The target was DNA polymerase III subunit chi from Rhodoferax sp.

Target sequence: MTAVAFHFNVSDRLNYVCRLLRKAVASGSRIVVTGSTADLVAVDVALWAVSPTDFVTHCLQDASATALAVSSVVLVEDCRPHVDCTVLLNLGPNVPTGFDVFERVIEVVSHDDDERRLARAKWRFYAQAGCPLTQYDLQKAKS

Starting minibinder sequence: DEARELARYRKRNEKNFEKLAELAKEEGTDDDKREFSEIRKKFRTFTTKAGLIKIVRGLARLMQRVLAAEAR

Backbone model:
């Protein structure tokens, strides 16, 4: 059963994603990140520089078997299961095919009206699929 | 309290050294393996945060280079 969490009202989506990934990796999770090519390039670059005193090991889905095995985050254009990855972070506009093989799905939604509209459609899809849903409103957490 | 902070940084980065050692062994050139060995020596002996920042930067660049070579 896949639990889905929506993080709403995120003011700097890329920065927030990188912080979530670093925190999830620190707690022992291995994560698949899916989205557009542009989103994945941005995450790739940002993860190398997320902290001056450590970094998050990551690679693209087409990397060698060794690179995939040592990476805590795998960046994929098409959602696919990855051995030992239990968390999916979705940057794309739609619910990814194959999301239900993951234990957890994370959706990150900025203030943008189009992103909010797409997020409502995704929420309805996950609800109809029977997924437990949680939301976090960053506007309240910001203070 | 500096010693406690440095120990925390050391522990945080040990996994990344193990991962890159495995990657360099399987995918790295001889030069990559030599560079990793030099960075590892510095990691064993750093005494300042500034030294650690240089080590982490070097390790990250090395991993990026090995990954880029795979893509070609």
């Amino acid at each position: 059963m896949t639990a889905v969490a929506f993080h709403f009202n995120v003011s700097d989506r890329l920065n927030y994603v990188c912080r979530l990934l670093r925190k999830a990796v620190a707690s022992g999770s291995r994560i698949v990140v899916t989205g557009s090519t542009a989103d994945l390039v941005a995450v790739d670059v940002a993860l190398w520089a997320v902290s001056p005193t450590d970094f998050v090991t990551h690679c693209l889905q087409d990397a060698s078997a060794t690179a995939l095995a040592v990476s805590s985050v795998v960046l994929v254009e098409d959602c696919r299961p990855h051995v030992d990855c239990t968390v999916l972070l979705n940057l794309g506009p739609n619910v990814p095919t194959g999301f239900d093989v993951f234990e957890r799905v994370i959706e990150v939604v900025s203030h943008d009206d189009d992103e909010r509209r797409l997020a409502r459609a995704k929420w309805r899809f996950y609800a109809q699929a029977g997924c437990p849903l949680t939301q976090y409103d960053l506007q309240k957490a910001k203070s | 309290d500096e010693a406690r902070e440095l120990a925390r940084y050391r522990k945080r980065n040990e996994k990344n050294f193990e991962k890159l050692a495995e990657l360099a062994k399987e995918e790295g050139t001889d030069d990559d393996k030599r560079e990793f060995s030099e960075i590892r020596k510095k990691f064993r002996t750093f005494t300042t945060k500034a030294g650690l920042i240089k080590i982490v930067r070097g390790l990250a660049r090395l991993m990026q280079r090995v990954l880029a070579a795979e893509a070609r």

Nothing was measured in a laboratory: every structure and every outcome here is a computed prediction.

The first variant, E27D, shortened a glutamate in binder helix 1 that hydrogen-bonded to target Ser64. Predicted affinity decreased sharply from that of the starting design, which remained the incumbent. Aspartate keeps the charge and lacks only one methylene, and since no reliable binding pose emerged, the size of the effect went unexplained.

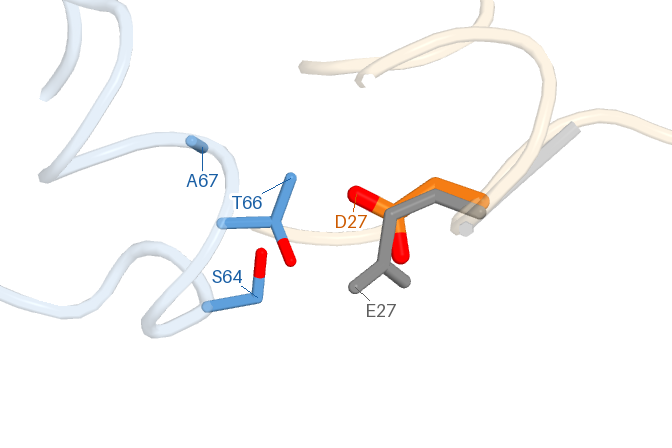
E27D is overlaid on the earlier pose, with the old side chain gray, the new one orange and target Ser64, Thr66 and Ala67 blue. Only one of the repeated predictions is pictured each time, with dashes for its possible hydrogen bonds; the text goes by what most predictions agree on, which may be fewer bonds.

L23I+L59R changed two binder leucines: Leu23 in helix 1, which lay against target Thr66 and Ala67, and Leu59 in helix 3, which met target Phe55. The variant scored far below the incumbent and could not be placed with confidence. Isoleucine branches close to the backbone and arginine brings charge to a nonpolar contact, so either could have disturbed the packing.

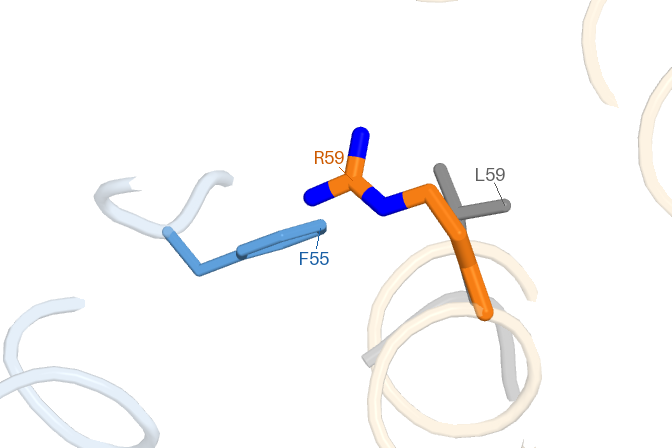
L59R is overlaid on the earlier pose beside target Phe55.

In Y9A+N16D+E27D, all the substitutions fell in helix 1. Binder Tyr9 had rested on target Thr53, Asn16 had packed against target Phe55 and hydrogen-bonded to its backbone, and Glu27 had bonded to target Ser64. The combination was predicted to be deleterious, though less so than E27D alone. Ala9 made no lasting contact, while Asp27 kept its bond. Asp16 exchanged the backbone bond for one to target Thr57 and put a negative charge near target Asp54. Repulsion there may have contributed, but its effect was not isolated.

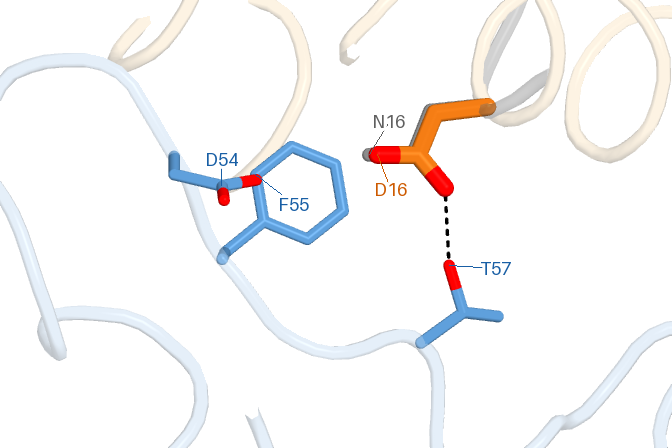
N16D is shown with target Asp54, Phe55 and Thr57.

L67M+E70Q altered the end of binder helix 3, where Leu67 touched target Trp48 and Cys59, and Glu70 hydrogen-bonded to the side chain and backbone of target Ser64. The modelled interface deteriorated severely, leaving no dependable pose. A more flexible hydrophobic residue, the loss of a charged hydrogen-bond acceptor, or both could have been responsible.

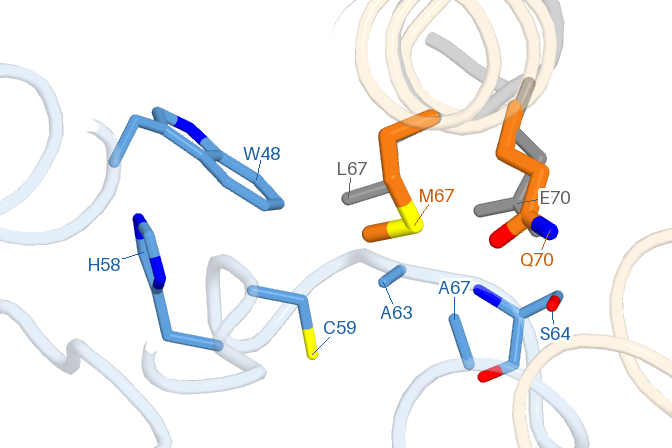
L67M+E70Q is overlaid on the earlier pose near target Trp48, Cys59 and Ser64.

L23H put an imidazole in place of the binder leucine that contacted target Thr66 and Ala67. A large decrease in predicted affinity followed. The binder's position was no longer well defined, but a flat, polar ring was plausibly a poor match for the methyl groups of this target helix.

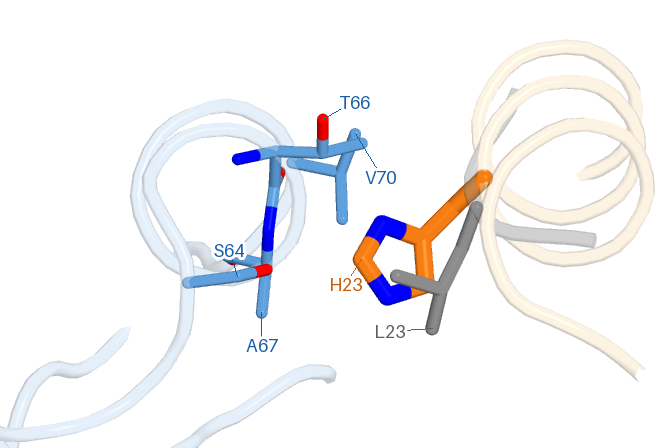
L23H is overlaid on the earlier pose beside target Thr66, Ala67 and Val70.

E22A+E26A trimmed two glutamates in binder helix 1, which had leaned on target Val70 and Thr66, respectively. Predicted affinity increased, and the variant became the incumbent. Ala26 still packed against target Thr66, whereas Ala22 only grazed target Thr66 and Val70. Neither glutamate had formed a hydrogen bond or salt bridge with the target, so their removal may have spared the cost of partly burying unpaired charges. Alanine also favors helix formation. The gain could be credited only to the pair.

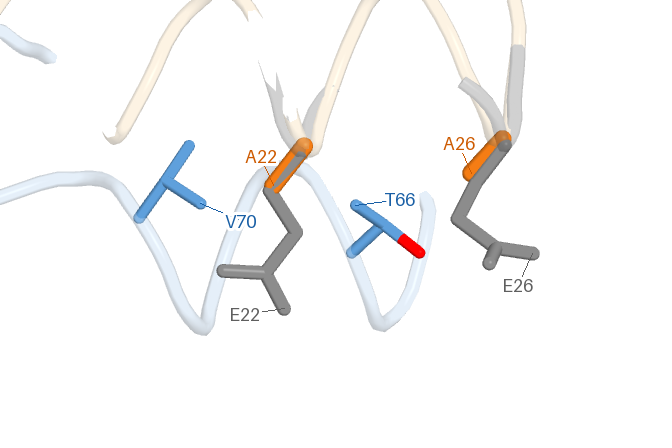
E22A+E26A is shown with target Thr66 and Val70.

On this new background, N16A removed the binder amide that lay against target Phe55 and bonded to its backbone. The substitution was predicted to be strongly deleterious, and no trustworthy pose was found. Exposed backbone in a loop offers hydrogen bonds that a methyl group cannot make, so the asparagine had probably helped to position helix 1.

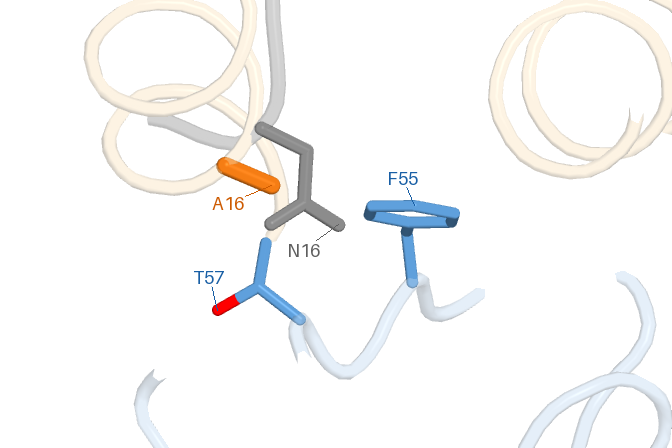
N16A is shown beside target Phe55 and Thr57.

I53Q+V56L+L59D changed the face of helix 3 that met the same target loop. Binder Ile53 had touched target Pro52, Val56 had touched target Thr53 and Asp54, and Leu59 had touched target Phe55. Predicted affinity decreased steeply, and the complex had no settled arrangement. Polar groups and extra bulk may have spoiled a fitted hydrophobic surface, although no single substitution could be blamed.

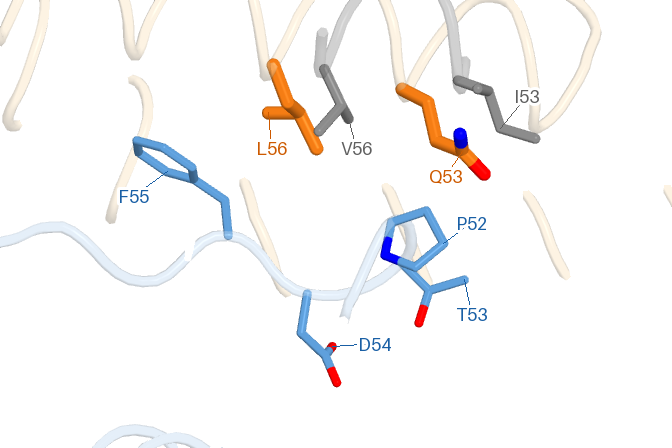
I53Q and V56L are shown with target Pro52, Thr53, Asp54 and Phe55.

K19Y replaced a lysine in binder helix 1 that hydrogen-bonded to target Thr57 and Ser72 and lay along target Thr57 and Val70. This variant scored far below the incumbent. Tyrosine retained the packing and found a hydrogen bond to target Ser71, but lost the original bonds. The rigid ring probably carried its hydroxyl away from the partners that a flexible chain could reach.

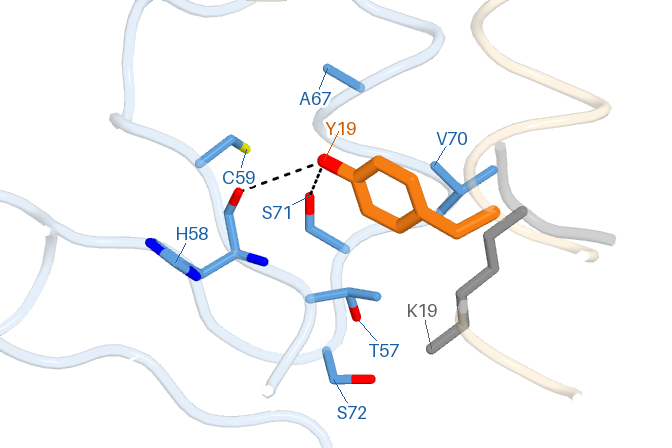
K19Y is shown among target Thr57, Val70, Ser71 and Ser72.

K19H+K49R+L52R exchanged the same lysine, along with binder Lys49 and Leu52 in helix 3, both of which contacted target Thr53. The modelled interface deteriorated greatly, and no contacts could be assigned with confidence. Histidine may have been too short and stiff to reproduce the lysine's bonds, or the arginines may have crowded the target loop.

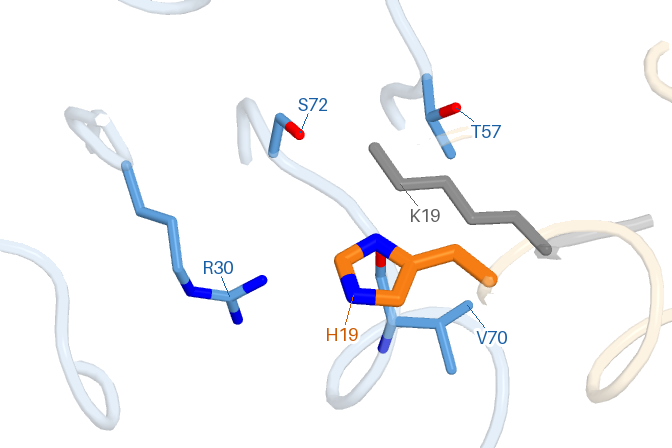
K19H is shown with target Arg30, Thr57, Val70 and Ser72.

L67M, now on its own, replaced the binder leucine next to target Trp48 and Cys59. Predicted affinity decreased. Methionine kept those contacts and also reached target His58 and Ala67, but hydrogen bonds disappeared between binder Glu70 and target Ser64, and between binder Lys19 and target Thr57. Neither the broader packing nor new bonds from helix 1 seemed to compensate.

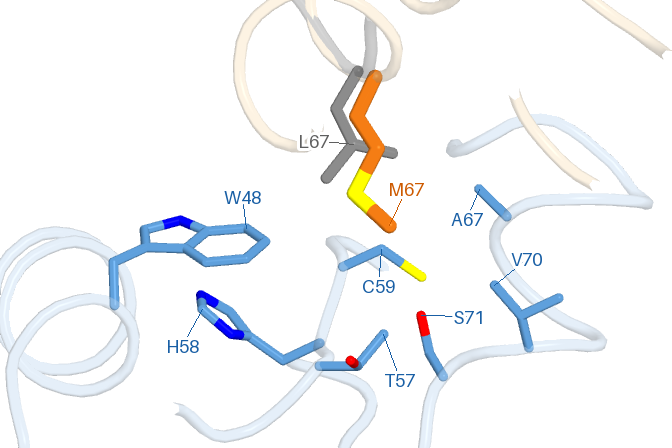
L67M is shown with target Trp48, His58, Cys59 and Ala67.

L23P placed a proline in binder helix 1, at the leucine that lay against target Thr66 and Ala67. The variant scored far below the incumbent and yielded no credible pose. Proline lacks the backbone NH that a helix needs, so it probably distorted the helix as well as removing the leucine's packing.

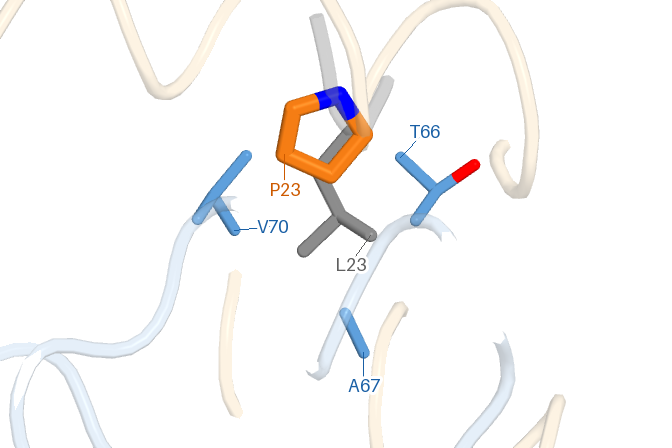
L23P is overlaid on the earlier pose beside target Thr66, Ala67 and Val70.

L59H set a histidine where the binder's leucine had met target Phe55. The change was predicted to be highly deleterious. Histidine still touched the phenylalanine, although binder Lys19 lost its bond to target Thr57 and binder Leu67 parted from target Cys59. Contact alone was apparently insufficient: burying a polar imidazole costs interactions with water that leucine never has to give up.

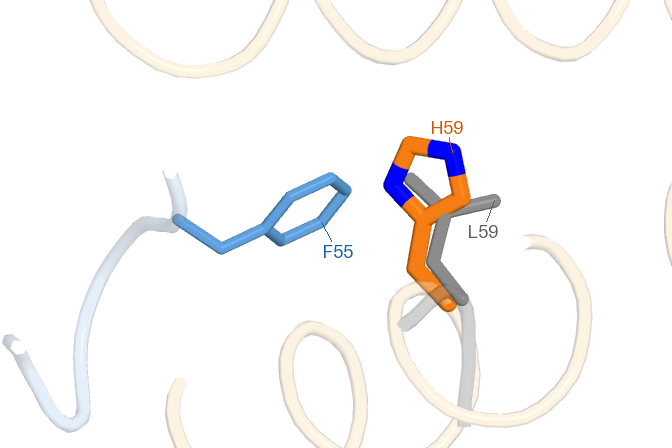
L59H is shown against target Phe55.

K19R+L59E+M63L involved the binder lysine bonded to target Thr57 and Ser72, the leucine on target Phe55, and Met63 in binder helix 3, which lay against target Trp48 and Thr57. It scored far below the incumbent. Arg19 bonded to target Ser72 and the Val70 backbone but not to Thr57, Leu63 packed against target Trp48, Phe55 and Thr57, and Glu59 stayed on target Phe55. A carboxylate beside that ring was a likely liability, given the result with L59H, though the other substitutions may also have mattered.

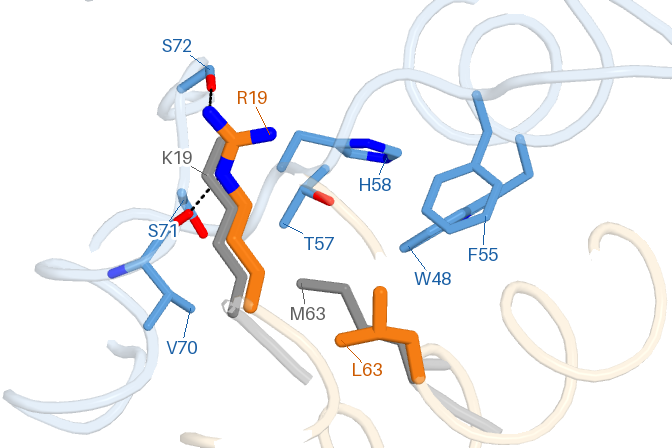
K19R and M63L are shown with target Trp48, Phe55, Thr57, Val70 and Ser72.

A26R+Q64M replaced the helix 1 alanine that touched target Thr66 and the helix 3 glutamine that rested on target Trp48. The modelled interface deteriorated sharply. Both new side chains kept the same partners, and only the packing of binder Leu67 on target Cys59 was lost, so the contacts did little to explain the drop. Returning a long, charged residue to position 26 may have played a part.

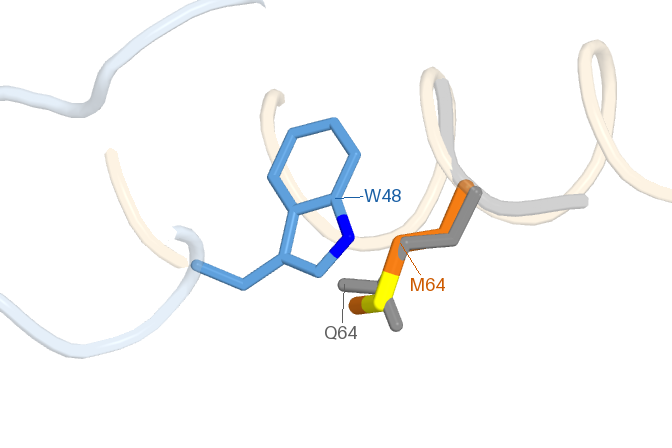
Q64M is shown against target Trp48.

E27D then came up again, shortening the binder glutamate bonded to target Ser64, this time alongside E22A+E26A. Predicted affinity increased, and the variant took over as the incumbent. Asp27 made the same hydrogen bond, so the contacts did not account for the reversal. The earlier removal of two nearby carboxylates may have given the shorter acid a more suitable environment.

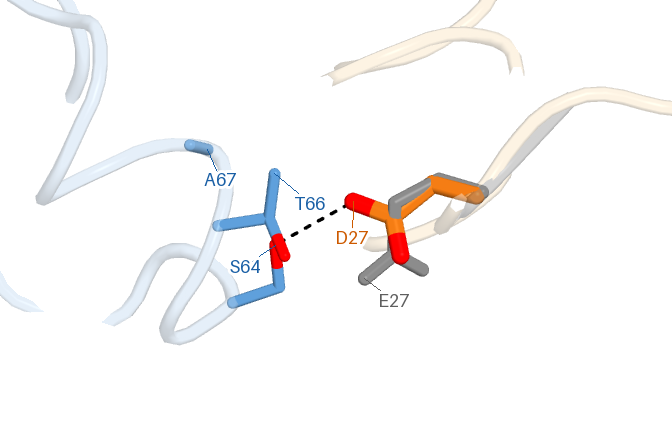
E27D is shown with target Ser64, Thr66 and Ala67.

E38D+A60K+R72Q changed binder Ala60 in helix 3, which sat against target Trp48 and Phe55, and two binder residues with no persistent target contact, Glu38 in helix 2 and the terminal Arg72. The combination was predicted to be beneficial and was carried forward. Lys60 kept both aromatic contacts and added hydrogen bonds to the backbone of target Trp48 and Ser51. Binder Lys19 gained a bond to the target Val70 backbone, while binder Leu67 left target Trp48. Lysine at position 60, with a nonpolar stem and a tip suited to backbone carbonyls, was a plausible contributor, but it was never tested alone.

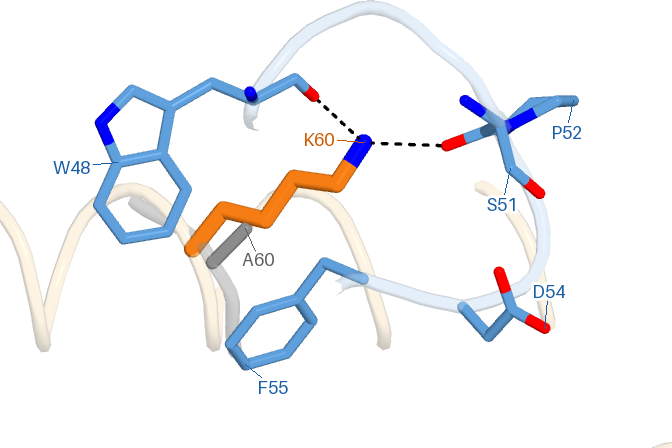
A60K is shown with target Trp48, Ser51 and Phe55.

N16A was repeated on this incumbent, where the binder asparagine still touched target Phe55 and bonded to its backbone. Predicted affinity decreased, though less steeply than before. Alanine preserved the packing without the hydrogen bond, which suggested that the bond itself mattered.

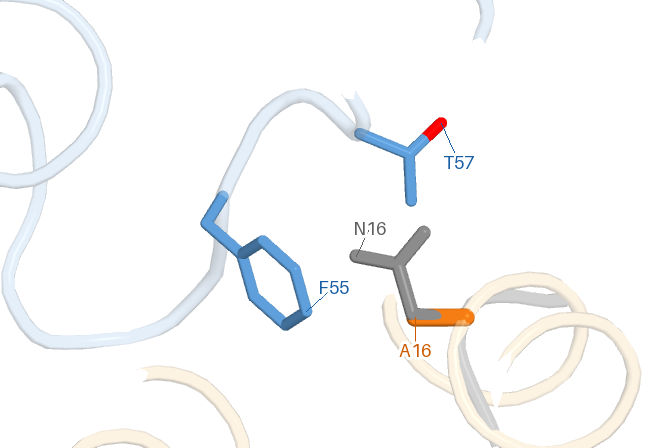
N16A is shown with target Phe55 and Thr57.

K19Q put a neutral amide in place of the binder lysine that lay along target Thr57 and Val70 and bonded to Thr57, Ser72 and the Val70 backbone. The substitution was predicted to be neutral, and the incumbent kept its lysine. Glutamine reproduced all those contacts, implying that a slim, flexible hydrogen-bond donor counted for more here than positive charge.

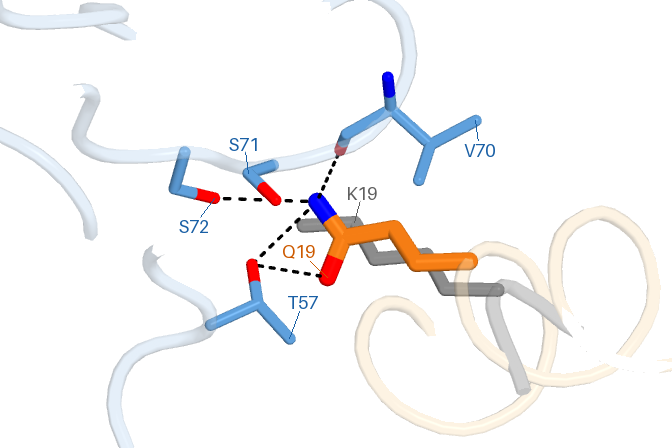
K19Q is shown among target Thr57, Val70, Ser71 and Ser72.

The best design overall carried E22A+E26A+E27D+E38D+A60K+R72Q. It scored far above the starting design, and its interface was predicted with confidence.

Final minibinder sequence: DEARELARYRKRNEKNFEKLAALAKADGTDDDKREFSDIRKKFRTFTTKAGLIKIVRGLKRLMQRVLAAEAQ

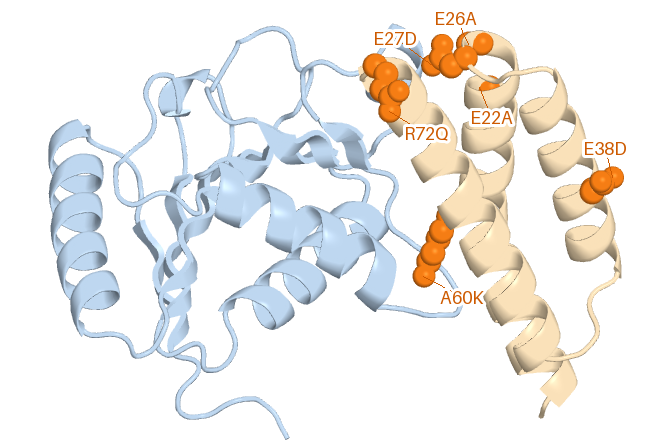
The final complex is shown with the target pale blue, the binder pale orange and the side chains that differ from the start as orange spheres.

The predictions favored a binder that covered target Trp48 and the Pro52 to Phe55 loop with a largely nonpolar face of helix 3. Leucine was preferred at binder position 59, where every variant with a polar or charged residue fared much worse, and over methionine at position 67. Binder Leu52, Ile53, Val56 and Met63 completed this surface, though none was tested alone. At position 60, the best design had a lysine that could both pack on the aromatic residues and reach the target backbone.

On binder helix 1, the predictions favored asparagine at 16 for the target Phe55 backbone, lysine or glutamine at 19 for target Thr57 and Ser72, and leucine at 23 against target Thr66 and Ala67. Alanines were preferred as a pair at 22 and 26, and aspartate at 27 helped only once they were present. The changes to avoid were loss of the amide at 16, rings at 19, histidine or proline at 23, and polar groups at 59.